Researcher: The surface this minibinder covers is a mostly helical face of the bacterial ribosomal subunit interface protein.

The target sequence is: MKTNVTFRHFNSQHPNLQEAAKETASHFTKFFENISSADIEFINDEQKIVECKVIINKNVLKATGKSDDFHKSLHQVSDKIIRQLDKWKTKHYEKK

The starting binder is: SPSDEEILRFLFDQIYKILFDFLYLYYEYGPELSEEDQERLKEYKRKMNELIKDGEIKDIEKAKEILKLFRRYLAEVEKIVQ

The two are predicted to dock like this:
Amino acid sequence: MKTNVTFRHFNSQHPNLQEAAKETASHFTKFFENISSADIEFINDEQKIVECKVIINKNVLKATGKSDDFHKSLHQVSDKIIRQLDKWKTKHYEKK
Amino acid sequence: SPSDEEILRFLFDQIYKILFDFLYLYYEYGPELSEEDQERLKEYKRKMNELIKDGEIKDIEKAKEILKLFRRYLAEVEKIVQ
Repeated sequence: MKTNVTFRHFNSQHPNLQEAAKETASHFTKFFENISSADIEFINDEQKIVECKVIINKNVLKATGKSDDFHKSLHQVSDKIIRQLDKWKTKHYEKK
Repeated sequence: SPSDEEILRFLFDQIYKILFDFLYLYYEYGPELSEEDQERLKEYKRKMNELIKDGEIKDIEKAKEILKLFRRYLAEVEKIVQ
């Protein structure tokens, strides 16, 4: 799996956020081996936004988290992505 | 009654909820802790990662044990960061 982490509207590097995003994405692949890529973007606006896109075969799962704190927003996205991955697996993999 | 597959999905959903709650505490509050407490959190992270390193677990009893351990670890981590 290929993992990309990007930052929009940031003035400096944020290694703590980058490490958190990479570790989060690594756990998606430990749960669902068929993931092709994960893209996580941090967007520094009035709200602290995290956007995630996960590609399974040719399907795309997306989630957005918004709050006053990037780690809180990342947590929201992680929950949303895991729920979508579980539903996708039930629909396309384990039920035939 | 639920199938083995439904039971496993429920257990993994709970395991990953705890994992992401831990990662939130780790990255949000960890840097503010003493060096000793930061090392304690790193040890809990290593233990959790080891338990799930092989990905999907097909054994319900193994998944139940992992969930029990994750709950215990998160409770200890919450005490450290409070």

What lies on that face?

Modeller: The target offers a largely nonpolar patch at His27, Phe28, Phe31 and Ile82, flanked by Glu23, His71 and His75 on one side and Asp86, Thr90 and Glu94 on the other. The binder meets it mainly with its first helix. All structures and binding effects here are computed predictions, not measurements.

Researcher: Is binding preserved, improved or reduced with p.Tyr24Glu and p.Asn49Glu in the binder?

Modeller: Greatly reduced, by prediction. Binder Tyr24 rests against target His71, Lys72 and His75, while binder Asn49 hydrogen-bonds to target His27. The variant has no reliable placement, so a cost from losing the ring is only an inference.

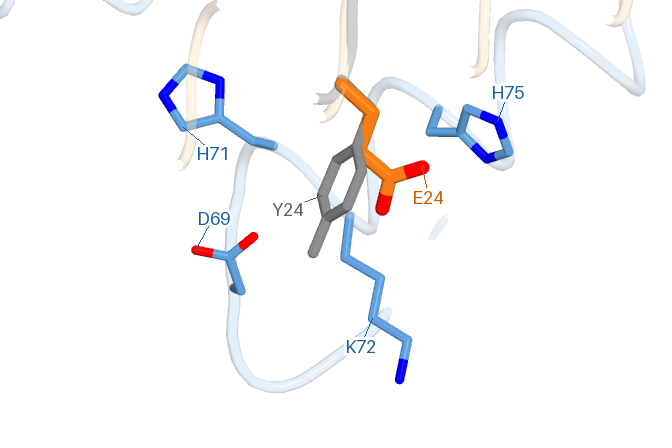
Change p.Tyr24Glu on the earlier pose near target His71, Lys72 and His75, with the old side chain gray, the new orange and target residues blue. In every panel, a dashed line is a polar contact in that particular model; only those that persist from model to model count as bonds in the text.

Researcher: Do p.Leu19Tyr and p.Tyr27Gln push affinity up or down?

Modeller: Predicted affinity goes far down. Binder Leu19 touches target His27, and binder Tyr27 covers target Glu19, Ala20, Glu23 and His71, hydrogen-bonding to Glu23. The new arrangement is uncertain, but glutamine may cover that surface poorly.

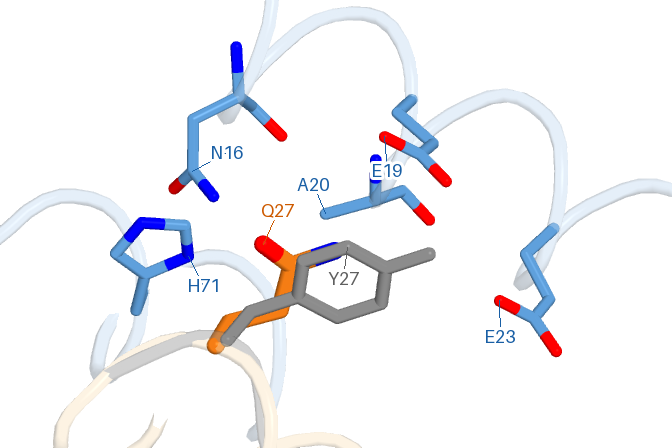
Change p.Tyr27Gln on the earlier pose, near target Glu19, Ala20 and Glu23.

Researcher: Would ordering p.Arg9Glu with p.Asp21Glu give me a better binder?

Modeller: No, a much worse one is expected. Binder Arg9 hydrogen-bonds to target Thr90 and forms a salt bridge with target Glu94, which glutamate might repel. Binder Asp21 hydrogen-bonds to target His75, where extra length may fit badly. No dependable pose emerges to check either idea.

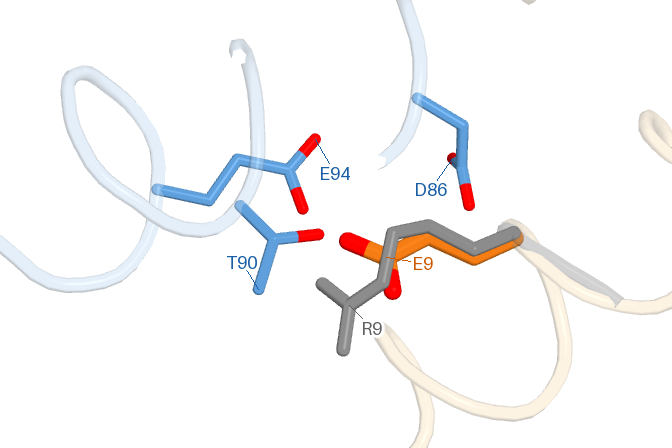
Change p.Arg9Glu on the earlier pose, near target Asp86, Thr90 and Glu94.

Researcher: What is your verdict on p.Leu19Arg with p.Glu28Ser?

Modeller: Unfavourable; modelled binding falls sharply. Binder Glu28 touches target His71 and sits near the like charge of target Asp69. Serine removes that charge, but arginine replaces the leucine against target His27. With the docking uncertain, I cannot separate their effects.

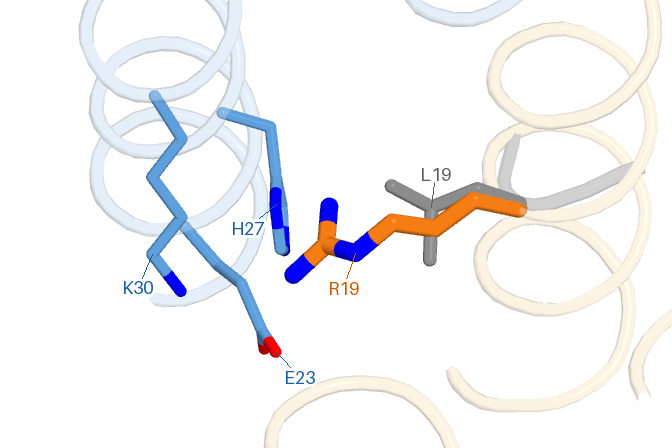
Change p.Leu19Arg on the earlier pose, near target Glu23, His27 and Lys30.

Researcher: Is p.Tyr27Gln with p.Glu56Lys worth synthesizing for tighter binding?

Modeller: No, it is predicted to bind far worse. It finds no convincing pose. The binder gives up the Tyr27 ring and reverses the charge of loop residue Glu56, which forms a salt bridge with target Lys89. Either could matter.

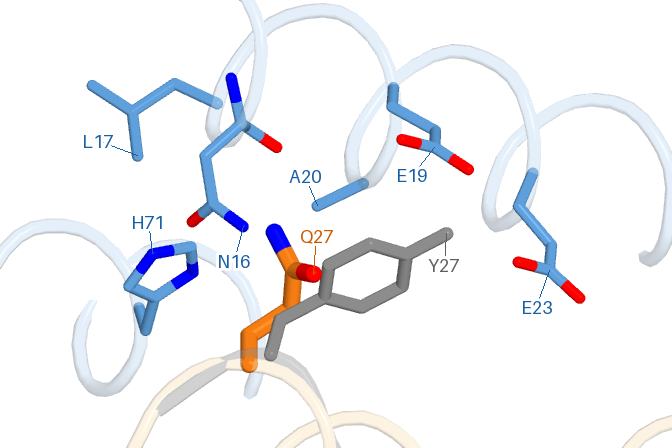
Change p.Tyr27Gln on the earlier pose, near target Ala20, Glu23 and His71.

Researcher: How does binding fare after p.Phe20Ser and p.Asn49Asp?

Modeller: Computed binding is greatly reduced. Binder Phe20 nestles among target His27, Phe28, Ser78 and Ile82, a space serine probably cannot fill. Aspartate also alters the binder's hydrogen-bonding group facing target His27. The new contacts are unresolved.

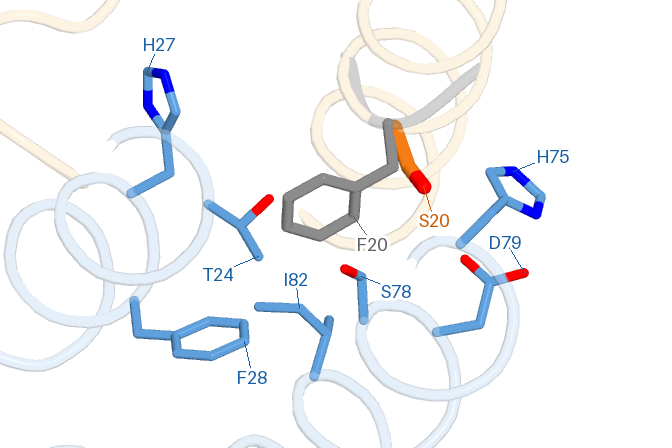
Change p.Phe20Ser on the earlier pose, near target His27, Phe28, Ser78 and Ile82.

Researcher: I'd welcome your opinion on which way p.Glu5Gly and p.Leu23Phe move affinity.

Modeller: Steeply down, in the prediction. Binder Glu5 lies near the like-charged target Glu94, and binder Leu23 leans on target Glu23. Glycine may loosen the helix, or phenylalanine may crowd the interface, but there is no trustworthy pose to tell.

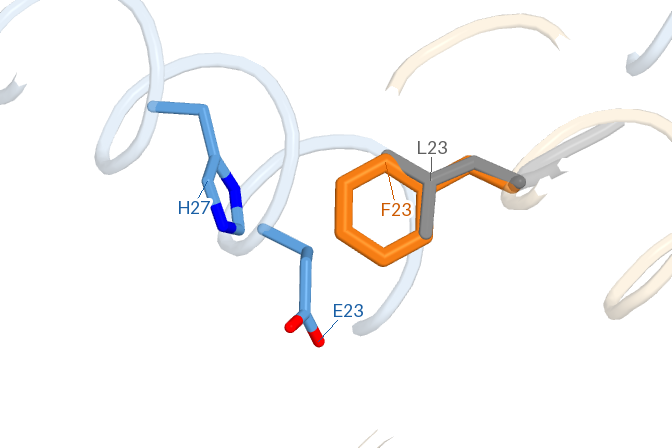
Change p.Leu23Phe beside target Glu23 and His27.

Researcher: Would p.Arg9Gln with p.Tyr24Phe give me a better binder than I have now?

Modeller: Yes, a better one is predicted. Binder Gln9 gives up the salt bridge to target Glu94, but keeps the hydrogen bond to Thr90 and settles against Asp86. Binder Glu5 is no longer near target Glu94, and binder Phe24 retains the tyrosine's contacts. Neither change can be credited alone, and both carry forward as the running best.

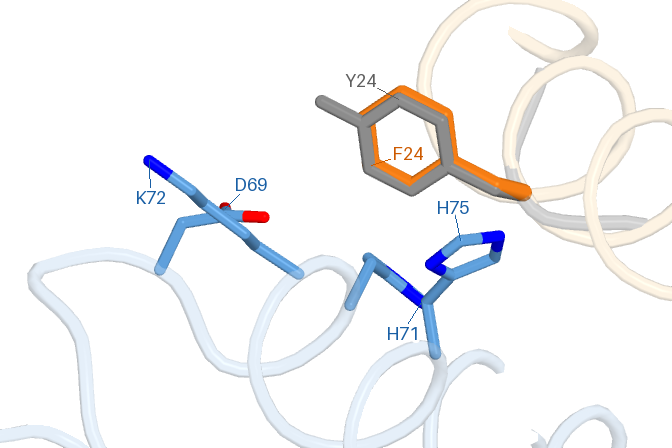
Change p.Tyr24Phe beside target His71, Lys72 and His75.

Researcher: How would you judge p.Lys45His with p.Gly55Val?

Modeller: Unfavourably; predicted binding drops a long way. Lys45, on the binder's second helix, forms a salt bridge with target Glu23 that a mostly neutral histidine is unlikely to keep. Binder Gly55 only grazes target Lys30, though valine might strain its loop. The variant cannot be placed reliably.

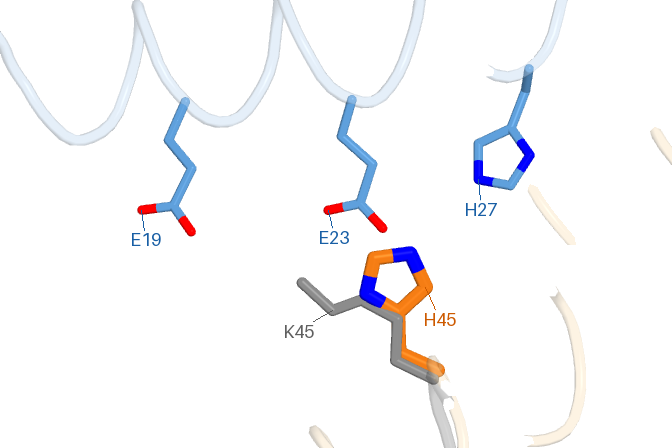
Change p.Lys45His on the earlier pose, near target Glu19, Glu23 and His27.

Researcher: Is p.Phe24Met with p.Tyr27Leu worth making?

Modeller: No, expect much weaker binding. Binder Phe24 lies against target His71, Lys72 and His75, while binder Tyr27 hydrogen-bonds to target Glu23 and has a backbone hydrogen bond with target Asn16. Aliphatic side chains may replace these flat rings poorly, though their own contacts are unclear.

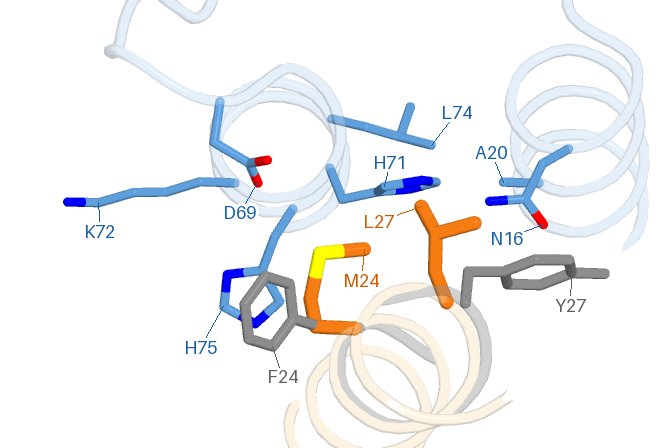
Changes p.Phe24Met and p.Tyr27Leu on the earlier pose, near target Ala20, His71 and His75.

Researcher: Do p.Asp13Leu and p.Glu28Gly preserve, improve or reduce binding?

Modeller: They greatly improve modelled binding. Binder Asp13 sits near the like charge of target Asp86, whereas leucine packs against target Ile82 and Asp86. Binder Gly28 only brushes target His71, but removes an acid near target Asp69. Less repulsion and added packing plausibly explain the joint gain. It comes despite binder Tyr27 leaving target His71, binder Glu56 losing its salt bridge, and binder Lys17 nearing target Arg83. Both changes join the running best.

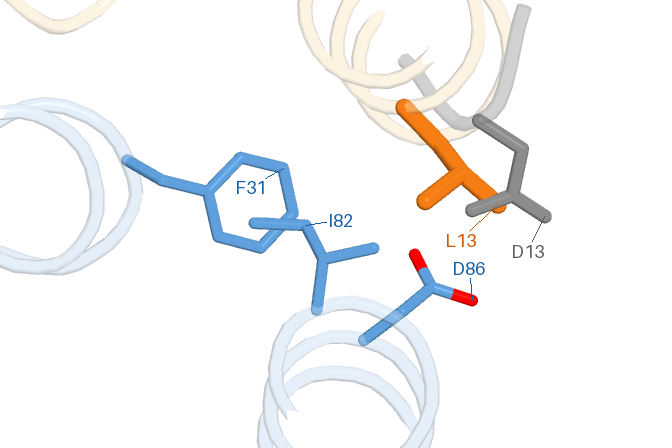
Change p.Asp13Leu beside target Phe31, Ile82 and Asp86.

Researcher: Does affinity rise or fall with p.Phe20Ile and p.Tyr27Gln?

Modeller: It is predicted to fall heavily. The binder loses one ring from the hollow by target Phe28 and Ile82, and another from target Glu19, Ala20 and Glu23. No clear pose results. Hydrophobicity alone may not suffice at binder position 20, but the glutamine confounds that reading.

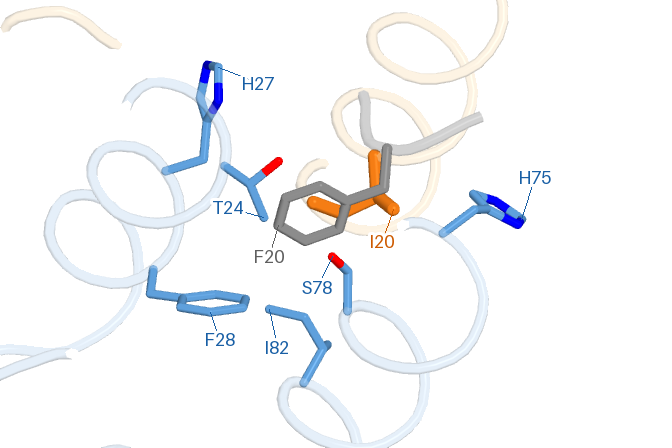
Change p.Phe20Ile beside target Thr24, His27, Phe28 and Ile82.

Researcher: Would I get a better binder by ordering p.Tyr16Leu with p.Tyr27Glu?

Modeller: No, a far worse one, as computed. Binder Tyr16 contacts target His27, Lys30, Phe31 and Ile82; leucine trades Lys30 and Ile82 for Phe28 and Phe32. Binder Glu27 touches target His71 instead of Glu19, Ala20 and Glu23, perhaps repelled by the acids. Binder Gln9 also loses its hydrogen bonds to target Asp86 and Thr90, and new packing elsewhere apparently fails to compensate.

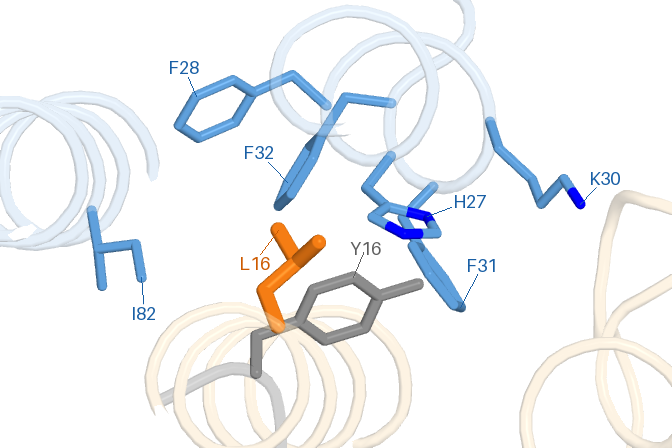
Change p.Tyr16Leu beside target His27, Phe28, Phe31 and Phe32.

Researcher: What verdict would you give p.Tyr16Phe with p.Phe24Tyr?

Modeller: Neutral; predicted binding is about flat. Both rings keep the same target partners, suggesting that they matter more than the hydroxyls. The running best stays as it is.

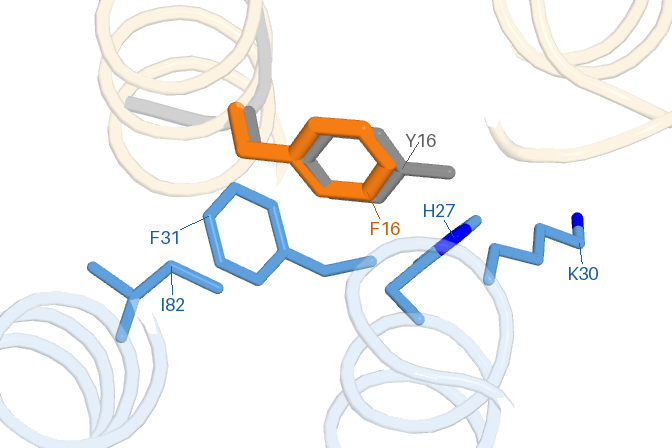
Change p.Tyr16Phe beside target His27, Lys30, Phe31 and Ile82.

Researcher: For tighter binding, should I synthesize p.Asp21Gly with p.Phe24Leu?

Modeller: No, its modelled binding is far worse. Binder Gly21 loses the hydrogen bond to target His75 and makes no steady contact. Binder Leu24 keeps target His75 but not His71 or Lys72. Binder Gln9 also loses its bonds to target Asp86, and binder Leu13 leaves target Ile82, so the loosening seems to spread.

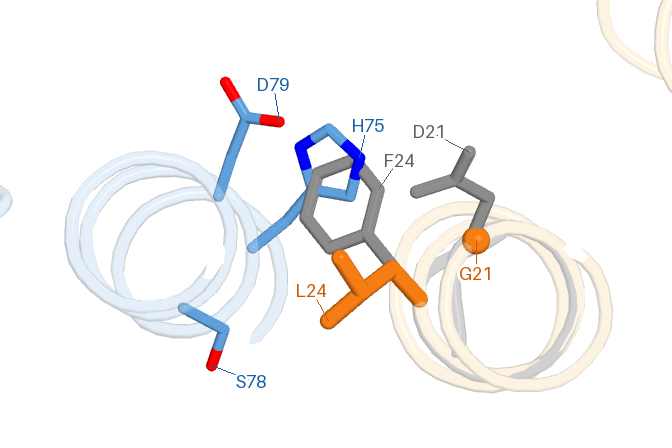
Changes p.Asp21Gly and p.Phe24Leu near target His75, Ser78 and Asp79, with the old binder laid onto the new pose.

Researcher: What happens to binding following p.Leu13Asn and p.Tyr27Arg?

Modeller: A large reduction is predicted. Asparagine puts a polar group where the binder meets target Ile82. Arginine might seem suited to target Glu19 and Glu23, but may not reproduce the ring's fit. Without a credible pose, both explanations are tentative.

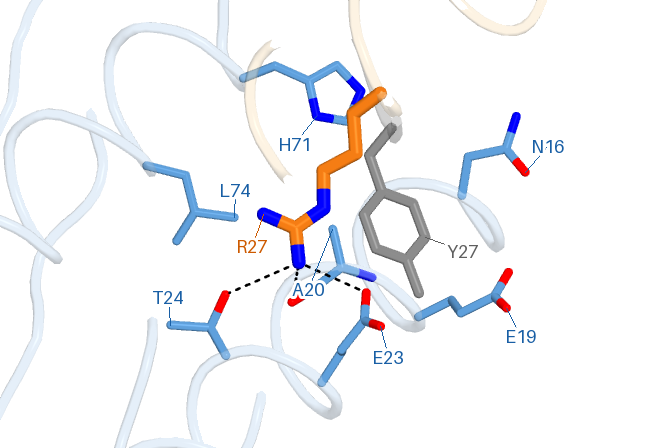
Change p.Tyr27Arg beside target Glu19, Ala20 and Glu23.

Researcher: Which way do p.Tyr16Val and p.Phe24Glu push affinity?

Modeller: Far down, by prediction. Binder Val16 keeps target Phe31 and Ile82 but loses His27 and Lys30, while binder Glu24 merely skims target His71, Lys72 and His75. The binder shifts, its Gln9 losing hydrogen bonds and its Leu13 leaving target Ile82. The rings probably help hold it in register.

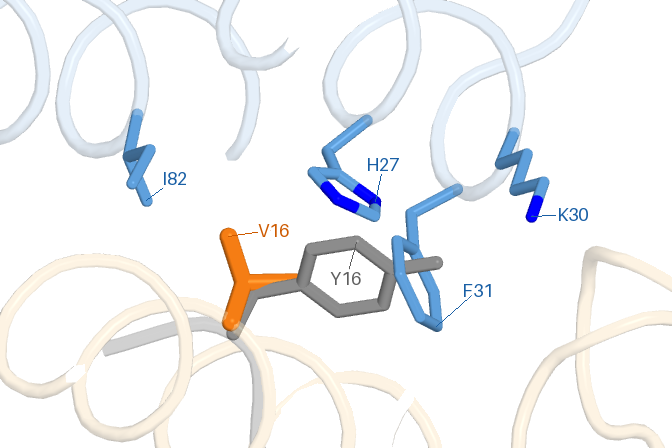
Change p.Tyr16Val beside target His27, Lys30, Phe31 and Ile82.

Researcher: Which design ranks best overall?

Modeller: The one carrying p.Arg9Gln, p.Asp13Leu, p.Tyr24Phe and p.Glu28Gly. It is predicted to bind far better than the start, with a confidently modelled interface.

Its sequence is: SPSDEEILQFLFLQIYKILFDFLFLYYGYGPELSEEDQERLKEYKRKMNELIKDGEIKDIEKAKEILKLFRRYLAEVEKIVQ

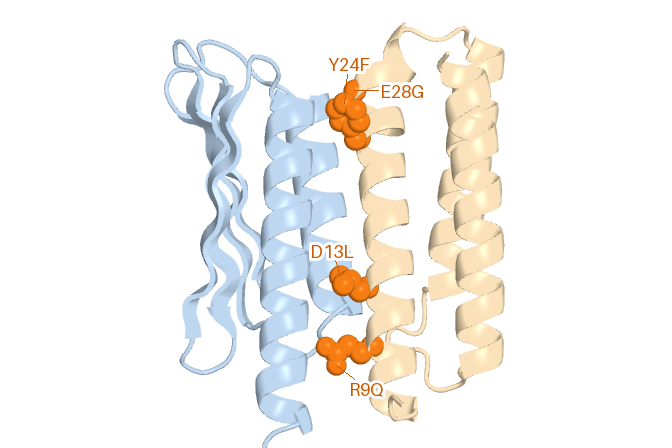
The whole final complex, target pale blue and binder pale orange, with side chains that differ from the start as orange spheres.

Researcher: So what does this target want from a binder?

Modeller: The changes come in pairs, so preferences at single positions are inferred. The predictions favour an aromatic stripe along the binder's first helix: tyrosine or phenylalanine at 16 against target His27 and Phe31, phenylalanine at 20 against target Phe28 and Ile82, either ring at 24 against target His71 and His75, and tyrosine at 27 against target Ala20 and Glu23.

Around that stripe, they favour neutral, hydrogen-bonding glutamine at binder position 9 and leucine at 13, with binder Leu19, Asp21, Leu23, Lys45 and Asn49 retained. They argue against swapping the rings for aliphatic, small polar or charged side chains, and against acids at binder positions 13 and 28, close to target Asp86 and Asp69.